# Designing a minibinder for signal recognition particle protein SRP19

The target is the signal recognition particle 19 kDa protein from Nitrososphaerota, or possibly one domain of it. The site combines several strands with an aromatic-rich loop and a neighbouring basic patch.

Target sequence: MLKTRSRDYKVIWPVYFERRVSRGGGRRVPSKLALDNVTVDRIVKACRELGLEYEVFEGAYPSMWWRRTGYVVVKADGVKKEELIRRIASAMKKR

The 68-residue starting binder: QINFENFDREDVEEFVRVARRQLRRMEAGERRNPSRDRYKLDQFKRALRANALRGSEEIRRALAEVLQ

Folding the sequences together gives this model.
């Protein structure tokens, strides 16, 4: 018996990838995958290279509320969030 | 427009959890130094009210509780 799933959207914040942010502050990748000065534009470019559908929104991550970085919502059917984050980080690093 | 019911519950819960933690930290700072930190706390609360995962009623309700 097959289960039908609605589409899953994952919120991807620039803070997830920032080298200078602690894990307690919001970083979600190991230091080896972390980057400096992550922006939604860089995340969008990675999404395009990976063939992911996305939309950009205004907003601030609460632990870094003074930086209105925005965020990216990614359609990630059946992909776990941690894996999506890793794929996006890897794509950004190859540049 | 993205349908709000498709947002992952984990994302909503993460945002609320981080907002509450940050609020608690800033309130503790205000108690130690009220004149210096009141402006930052007010600015933070304003940022949270203007900010949110777009269109999520769950986020709006949770932020209202956090901000009282």
């Amino acid at each position: 018996m097959l289960k039908t799933r609605s589409r899953d959207y994952k919120v991807i914040w620039p803070v997830y990838f920032e080298r200078r942010v602690s894990r307690g502050g919001g970083r979600r990748v190991p230091s080896k995958l972390a980057l400096d000065n992550v922006t939604v534009d860089r995340i969008v470019k990675a999404c395009r290279e990976l063939g992911l559908e996305y939309e950009v929104f205004e907003g601030a991550y609460p632990s870094m509320w003074w930086r209105r970085t925005g965020y990216v919502v990614v359609k990630a059917d059946g992909v776990k969030k941690e894996e999506l984050i890793r794929r996006i980080a890897s794509a950004m690093k190859k540049r | 427009q993205i349908n709000f019911e498709n947002f992952d519950r984990e994302d909503v819960e993460e945002f609320v959890r981080v907002a509450r933690r940050q609020l608690r930290r800033m309130e503790a700072g205000e108690r130690r130094n009220p004149s210096r930190d009141r402006y930052k706390l007010d600015q933070f609360k304003r940022a949270l009210r203007a900010n949110a995962l777009r269109g999520s009623e769950e986020i709006r309700r949770a932020l209202a509780e956090v901000l009282q």

The binder meets this site with an N-terminal loop and two helices. All structures and binding effects here are model predictions, and experiments might show otherwise. In each round, a script makes changes to the template, the best binder so far.

## The helices and the N-terminal loop

Is V18M+F44I predicted to bind more strongly than the template, or more weakly? Far more weakly. The binder's Val18 sits against target Tyr61, Pro62 and Ser63, and its Phe44 against Pro62 and Trp65. The variant cannot be placed reliably. Either the longer methionine or the lost aromatic ring could spoil the fit.

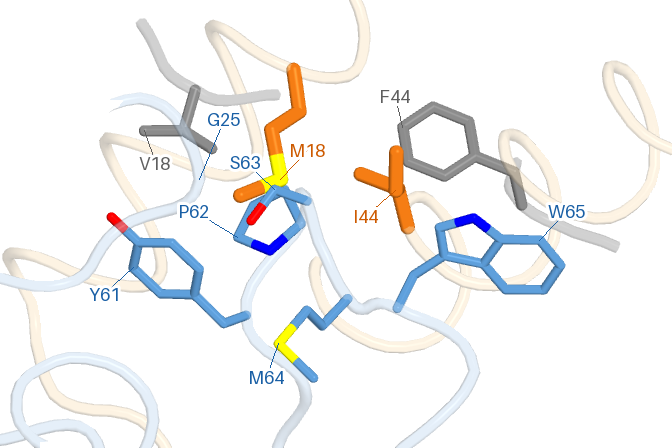
V18M+F44I overlaid on the template's pose near target Tyr61, Pro62 and Trp65, with old side chains gray, new ones orange and target residues blue. Each close-up shows one of several predicted models, with close polar atoms joined by dashes; the text follows the consensus of the predictions, so the two can differ.

Is F7N+E10L+E14L+R54F neutral for predicted binding? Yes, roughly, so the template stays. Binder Glu14 hydrogen-bonds to target Tyr16 and Tyr61 and forms salt bridges with Arg28 and Lys81; leucine instead rests against Gly26. Binder positions 7 and 54 lose target Val73 and Phe57, respectively. The pose shifts, and a new salt bridge from binder Asp11 to target Arg28 may partly compensate.

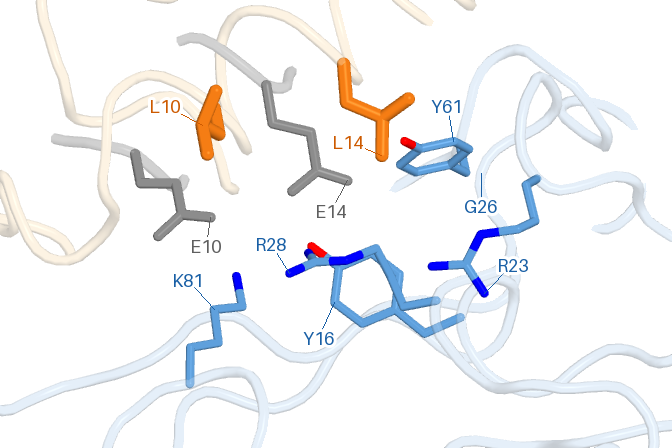
E14L and E10L, with target Tyr16, Arg28, Tyr61 and Lys81.

Tighter or looser predicted binding after N6G+N51Y? Neither, really, and both are dropped. Binder Asn6 lies against target Tyr9, and Asn51 hydrogen-bonds to the backbone of target Ala60. Their replacements only graze the surface. As the binder shifts, its Phe7 trades target Val73 for Tyr71, so gains and losses may cancel.

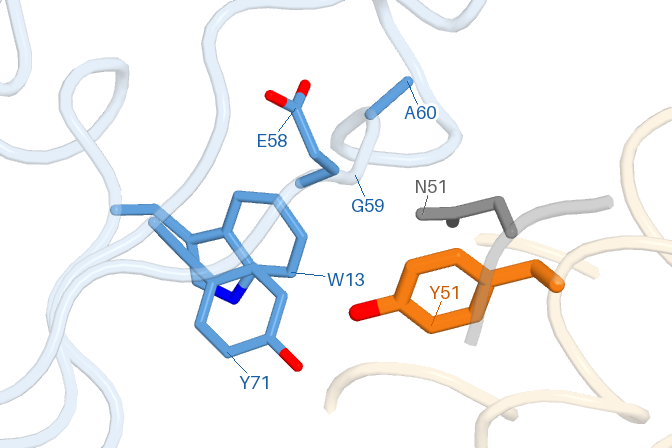
N51Y, with target Gly59, Ala60 and Tyr71.

Does I2M+F7R+F15M+V18I model as a stronger binder or a weaker one? A weaker one. Binder positions 15 and 18 keep their partners, but positions 2 and 7 let go of the target's strands, including Val73. The shifted pose also breaks the salt bridge from binder Asp8 to target Lys10. Lost loop packing is a plausible cause, though no change is isolated.

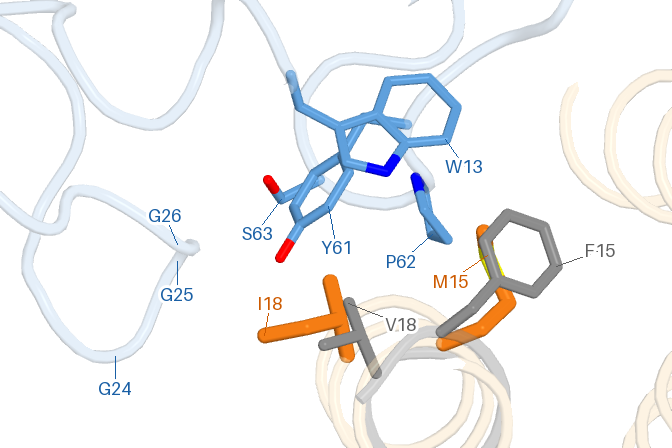
V18I and F15M, with target Trp13, Tyr61, Pro62 and Ser63.

## The face of helix 1

Is V18L a neutral change in the model? No, it is detrimental. Leucine still touches target Tyr61 and Pro62 but loses Ser63, and binder Arg54 leaves target Phe57. The chemistry is similar, so shape probably matters: compact valine seems to suit this spot better than a longer side chain.

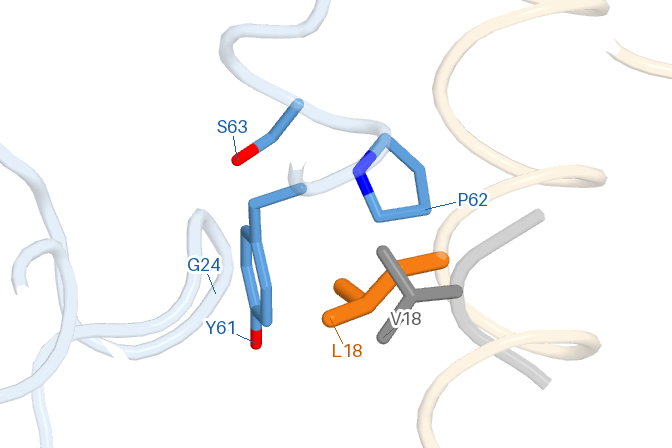
V18L, with target Tyr61, Pro62 and Ser63.

Should we expect tighter or looser binding after E14R? Much looser, with no dependable pose. The change puts a positive charge where the binder's glutamate pairs with target Arg28 and Lys81. Since neutral leucine is tolerated here alongside other changes, repulsion or bulk is a likelier explanation than the missing salt bridges alone.

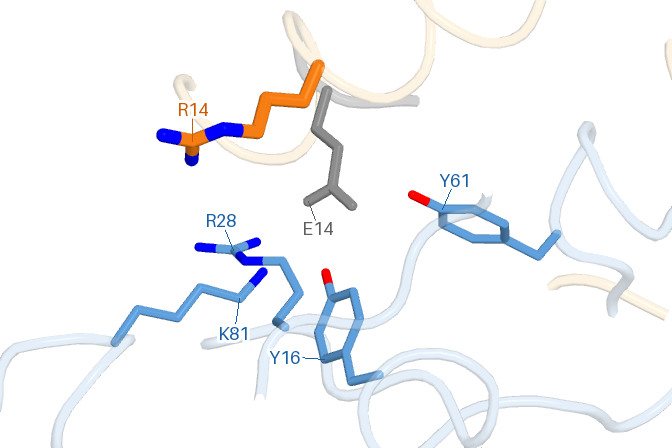
E14R overlaid on the template's pose, with target Tyr16, Arg28, Tyr61 and Lys81.

Is D11Y+E14G+Q43S+L53D predicted to be stronger or weaker than the template? Far weaker, and its placement is uncertain. Binder Asp11 normally hydrogen-bonds to the backbone of target Val11 and pairs with Lys81. Removing it together with Glu14 strips away the acids facing the basic patch. That may be enough, although binder Gln43, which lies against target Trp65, also shrinks.

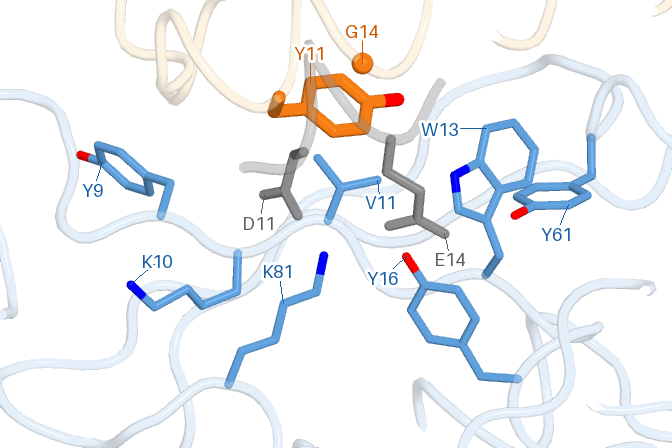
D11Y and E14G, with target Val11, Tyr16, Tyr61 and Lys81.

## Around the target's aromatic loop

Is K40P+L53R neutral for computed binding? No, it is beneficial, and this variant becomes the template. In helix 2, position 40 only brushes target Trp65 before and after, while position 53 has no lasting partner. The effect looks indirect. The pose shifts, bringing binder Gln1, Ile2 and Asn3 to target Arg68, Tyr71 and Phe57, respectively, while some older packing is lost. Neither change can be credited alone.

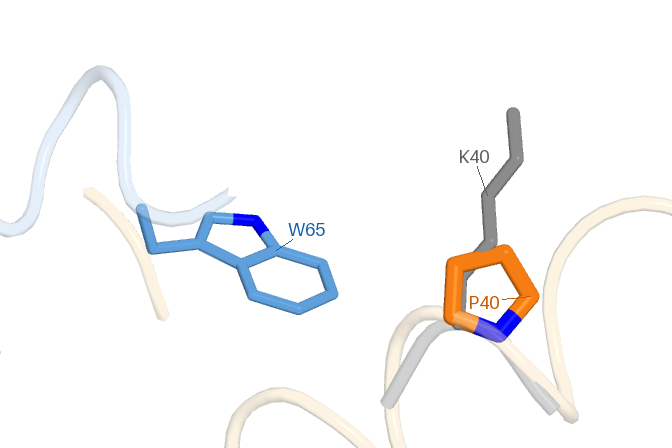
K40P, with target Trp65.

Tighter or looser binding in the model after V18Y? Much looser. No convincing pose remains. Tyrosine probably cannot fit where the binder's valine nestles against target Tyr61, Pro62 and Ser63, which agrees with the milder penalty for leucine.

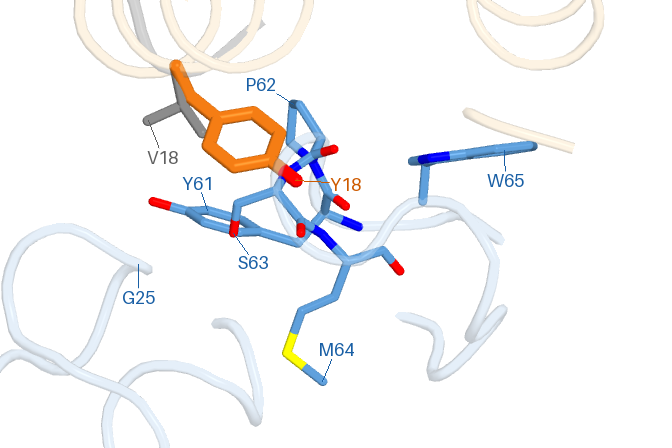
V18Y overlaid on the template's pose, with target Tyr61, Pro62 and Ser63.

Does M26F give a stronger predicted binder or a weaker one? A far weaker one. Both side chains, in helix 1, touch target Trp65. Binder Gln22 loses that tryptophan, and Gln1 loses its hydrogen bond to target Arg68. A rigid ring may fit less easily than flexible methionine, but these contacts hardly explain so large a drop.

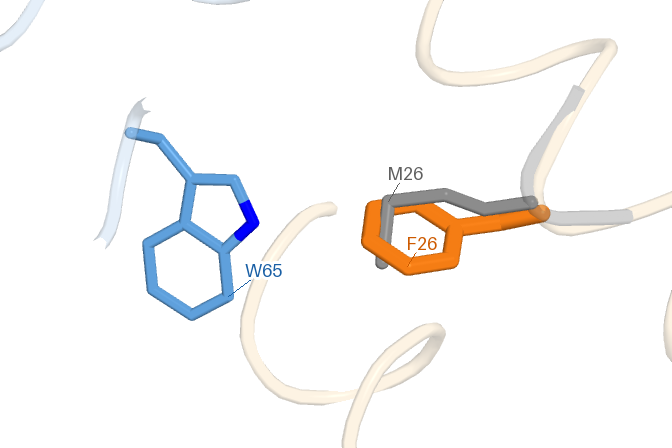
M26F, with target Trp65.

Is R21Y+F44Y predicted to be neutral? No, it is strongly detrimental. Binder Tyr21 lies against target Gly24 and Gly25 but lacks the arginine's hydrogen bond to the Gly24 backbone. Binder Tyr44 keeps target Trp65 and adds a hydrogen bond to the Pro62 backbone. Farther away, binder Asp8 and Asp11 lose their bonds to target Lys10 and Val11. A new local bond evidently need not improve the whole interface.

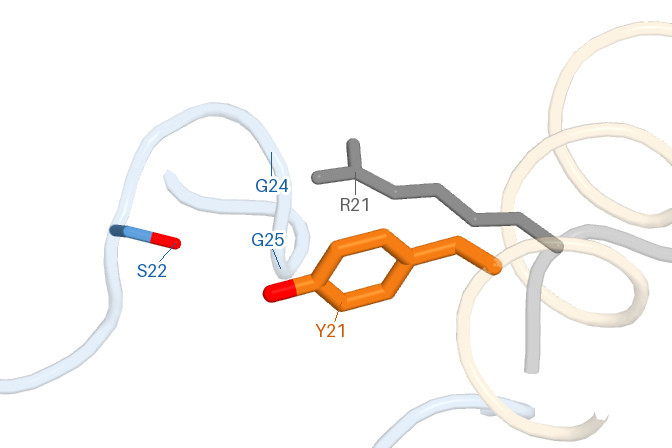
R21Y, with target Ser22, Gly24 and Gly25.

Tighter or looser predicted binding after E14K+Q22K? Far looser, without a reliable pose. Lysine at binder position 14 faces target Arg28 and Lys81, echoing the charge reversal of E14R. The other change may contribute, since it replaces a glutamine lying against target Pro62, Ser63 and Trp65.

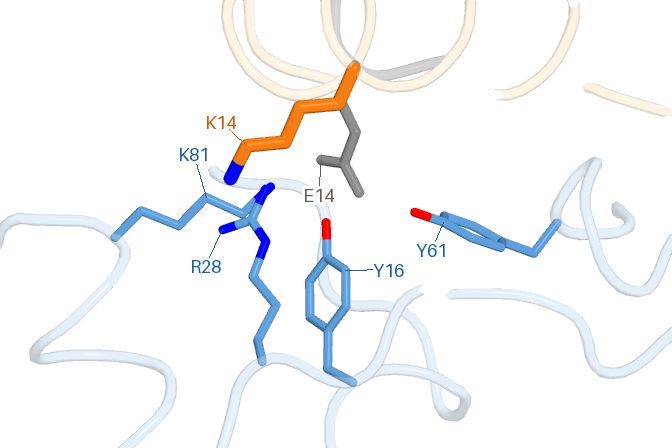
E14K overlaid on the template's pose, with target Tyr16, Arg28, Tyr61 and Lys81.

Is V18Y+R21L+M26R+P40M expected to bind more strongly or more weakly? Much more weakly, and the model cannot settle its position. V18Y does comparable damage alone, so little can be learned about the other changes, which alter binder residues beside target Gly24 and Trp65.

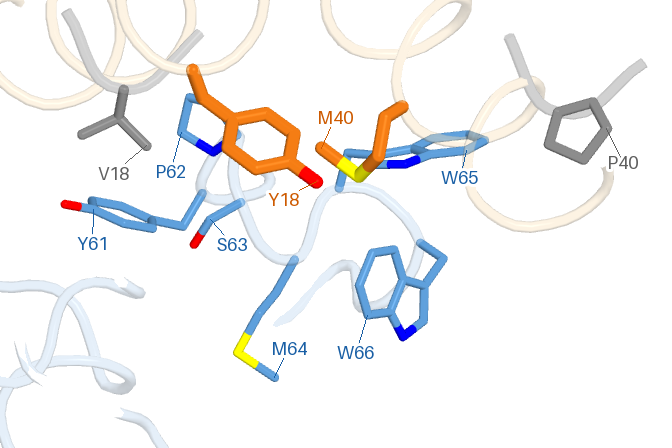
V18Y and P40M overlaid on the template's pose, with target Tyr61, Pro62 and Trp65.

Is E14N+F15R neutral as far as modelled binding goes? No, it is highly detrimental, leaving no trustworthy pose. Asparagine cannot form the salt bridges of binder Glu14, and arginine puts a charge where binder Phe15 covers target Trp13 and Pro62. Either could be responsible.

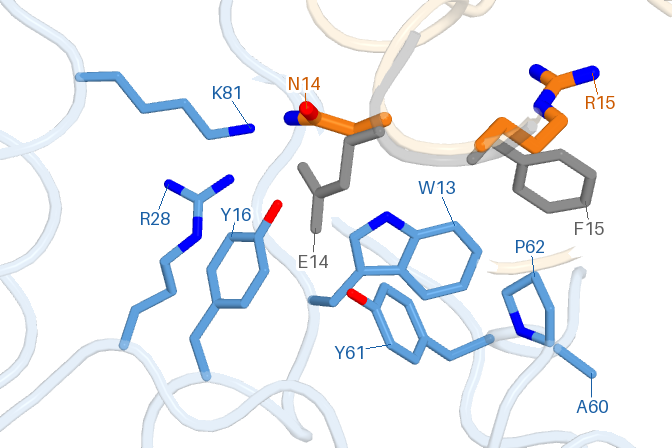
E14N and F15R overlaid on the template's pose, with target Trp13, Arg28, Pro62 and Lys81.

## The N-terminal loop and helix 2

Tighter or looser computed binding after Q1L+I2G+F7Y+D11E? Much looser. Binder Leu1 finds target Tyr9 in place of Arg68, but Gly2 gives up Trp13 and Tyr71, and binder Tyr7 also loses Tyr71. Binder Glu11 keeps the salt bridge to target Lys81 but not the hydrogen bond to the Val11 backbone. The pose shifts, suggesting that preserving charge is not enough when the surrounding fit changes.

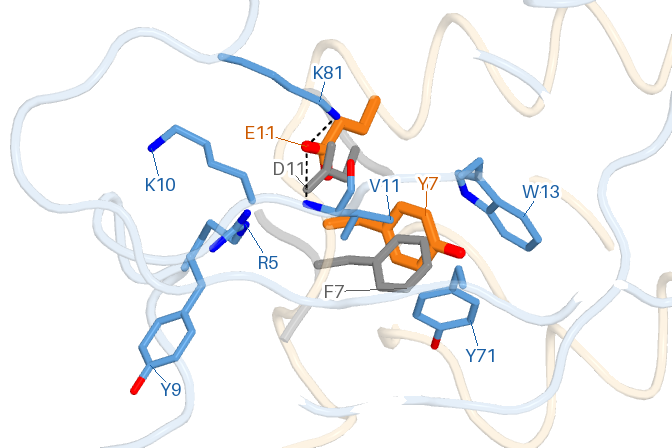
D11E and F7Y, with target Val11, Tyr71 and Lys81.

Is A47W a stronger predicted binder than the template, or a weaker one? A stronger one, and it becomes the template. Alanine in helix 2 has no persistent target contact at this stage, whereas tryptophan reaches target Ala60, Pro62 and Trp65. Its broad ring probably covers nonpolar surface left open before. That appears to outweigh losses elsewhere, including binder Phe15's contact with target Trp13.

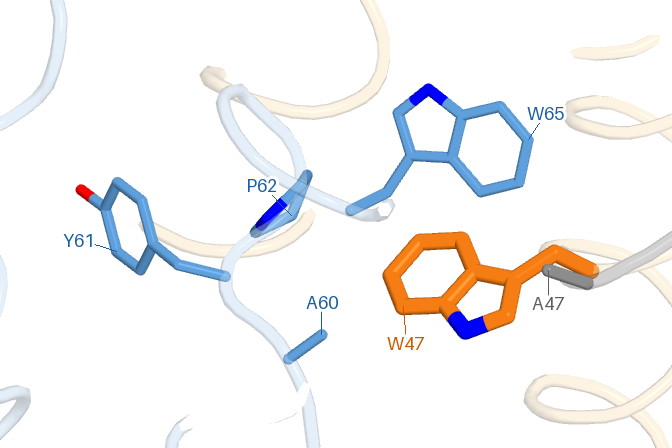
A47W, with target Ala60, Pro62 and Trp65.

Is F44L neutral in the prediction? No, it is detrimental. Leucine touches target Trp65 just as phenylalanine does, so the contacts do not explain the result. The flat ring may fit better against the tryptophan or support the binder's own fold.

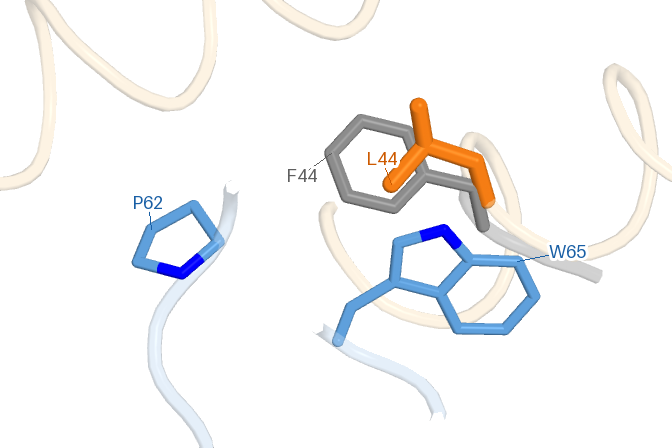
F44L, with target Pro62 and Trp65.

Tighter or looser predicted binding after N6L+R17E+Q43M+S56T? Tighter, and all these changes enter the template. Binder Leu6 keeps the asparagine's contacts with target Tyr9 and Val73 and adds Phe57. Binder Met43 replaces glutamine against target Trp65, while positions 17 and 56 make no regular target contact. Greasier side chains on nonpolar surfaces plausibly help, but their separate effects are unknown.

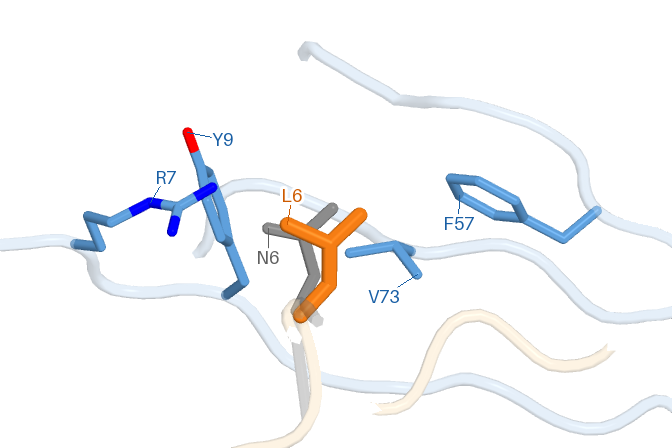
N6L, with target Tyr9, Phe57 and Val73.

Does Q1R+N3D+L6K+A19N model as a stronger binder or a weaker one? A far weaker one, with no secure pose. Lysine brings charge to binder Leu6's spot among target Tyr9, Phe57 and Val73. Binder Asn3, beside target Phe57, becomes charged too, and Ala19, against target Pro62, becomes larger and polar. Any of these mismatches could contribute.

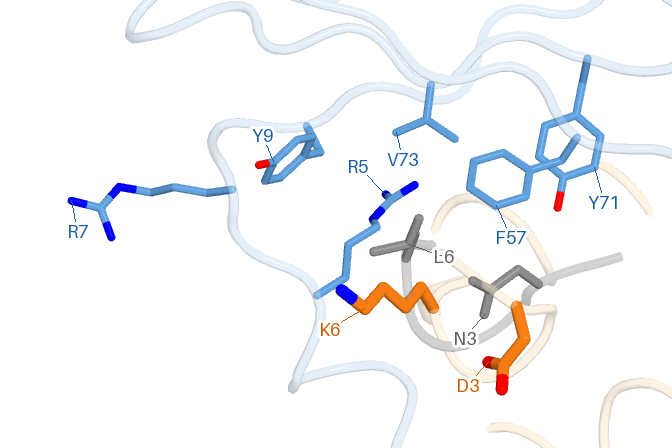
L6K and N3D overlaid on the template's pose, with target Tyr9, Phe57, Tyr71 and Val73.

## What the target wants from a binder

The best design carries N6L+R17E+K40P+Q43M+A47W+L53R+S56T. Its interface is modelled with confidence, and it is predicted to bind far better than the starting binder.

Final sequence: QINFELFDREDVEEFVEVARRQLRRMEAGERRNPSRDRYPLDMFKRWLRANARRGTEEIRRALAEVLQ

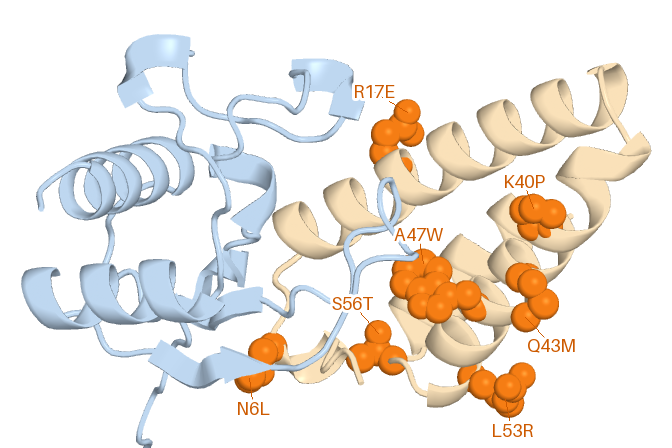
The final complex, with the target pale blue, the binder pale orange and side chains that differ from the start as orange spheres.

Against the target's strands, the predictions favor a largely nonpolar binder loop. Binder Ile2 covers target Trp13 and Tyr71, Leu6 covers Tyr9, Phe57 and Val73, and Phe7 covers Val11 and Tyr71. The support for these choices comes from combined changes.

Near the target's basic residues, they favor keeping the binder's acids: Asp8 for target Lys10, Asp11 for Lys81 and the Val11 backbone, and Glu14 for Arg28, Lys81, Tyr16 and Tyr61. Position 14 can lose its charge in at least one combination, but a positive charge there is strongly disfavored.

Around target Pro62 and Trp65, they favor nonpolar side chains matched to the space: compact valine at binder position 18, phenylalanine at 44 and a large tryptophan at 47, with Phe15, Ala19 and Met43 alongside. Pro40 and Arg53 are worth keeping as a pair, though their benefit seems indirect. On these predictions, the clearest things to avoid are extra bulk at 18, a positive charge at 14, phenylalanine at 26 and leucine in place of the ring at 44.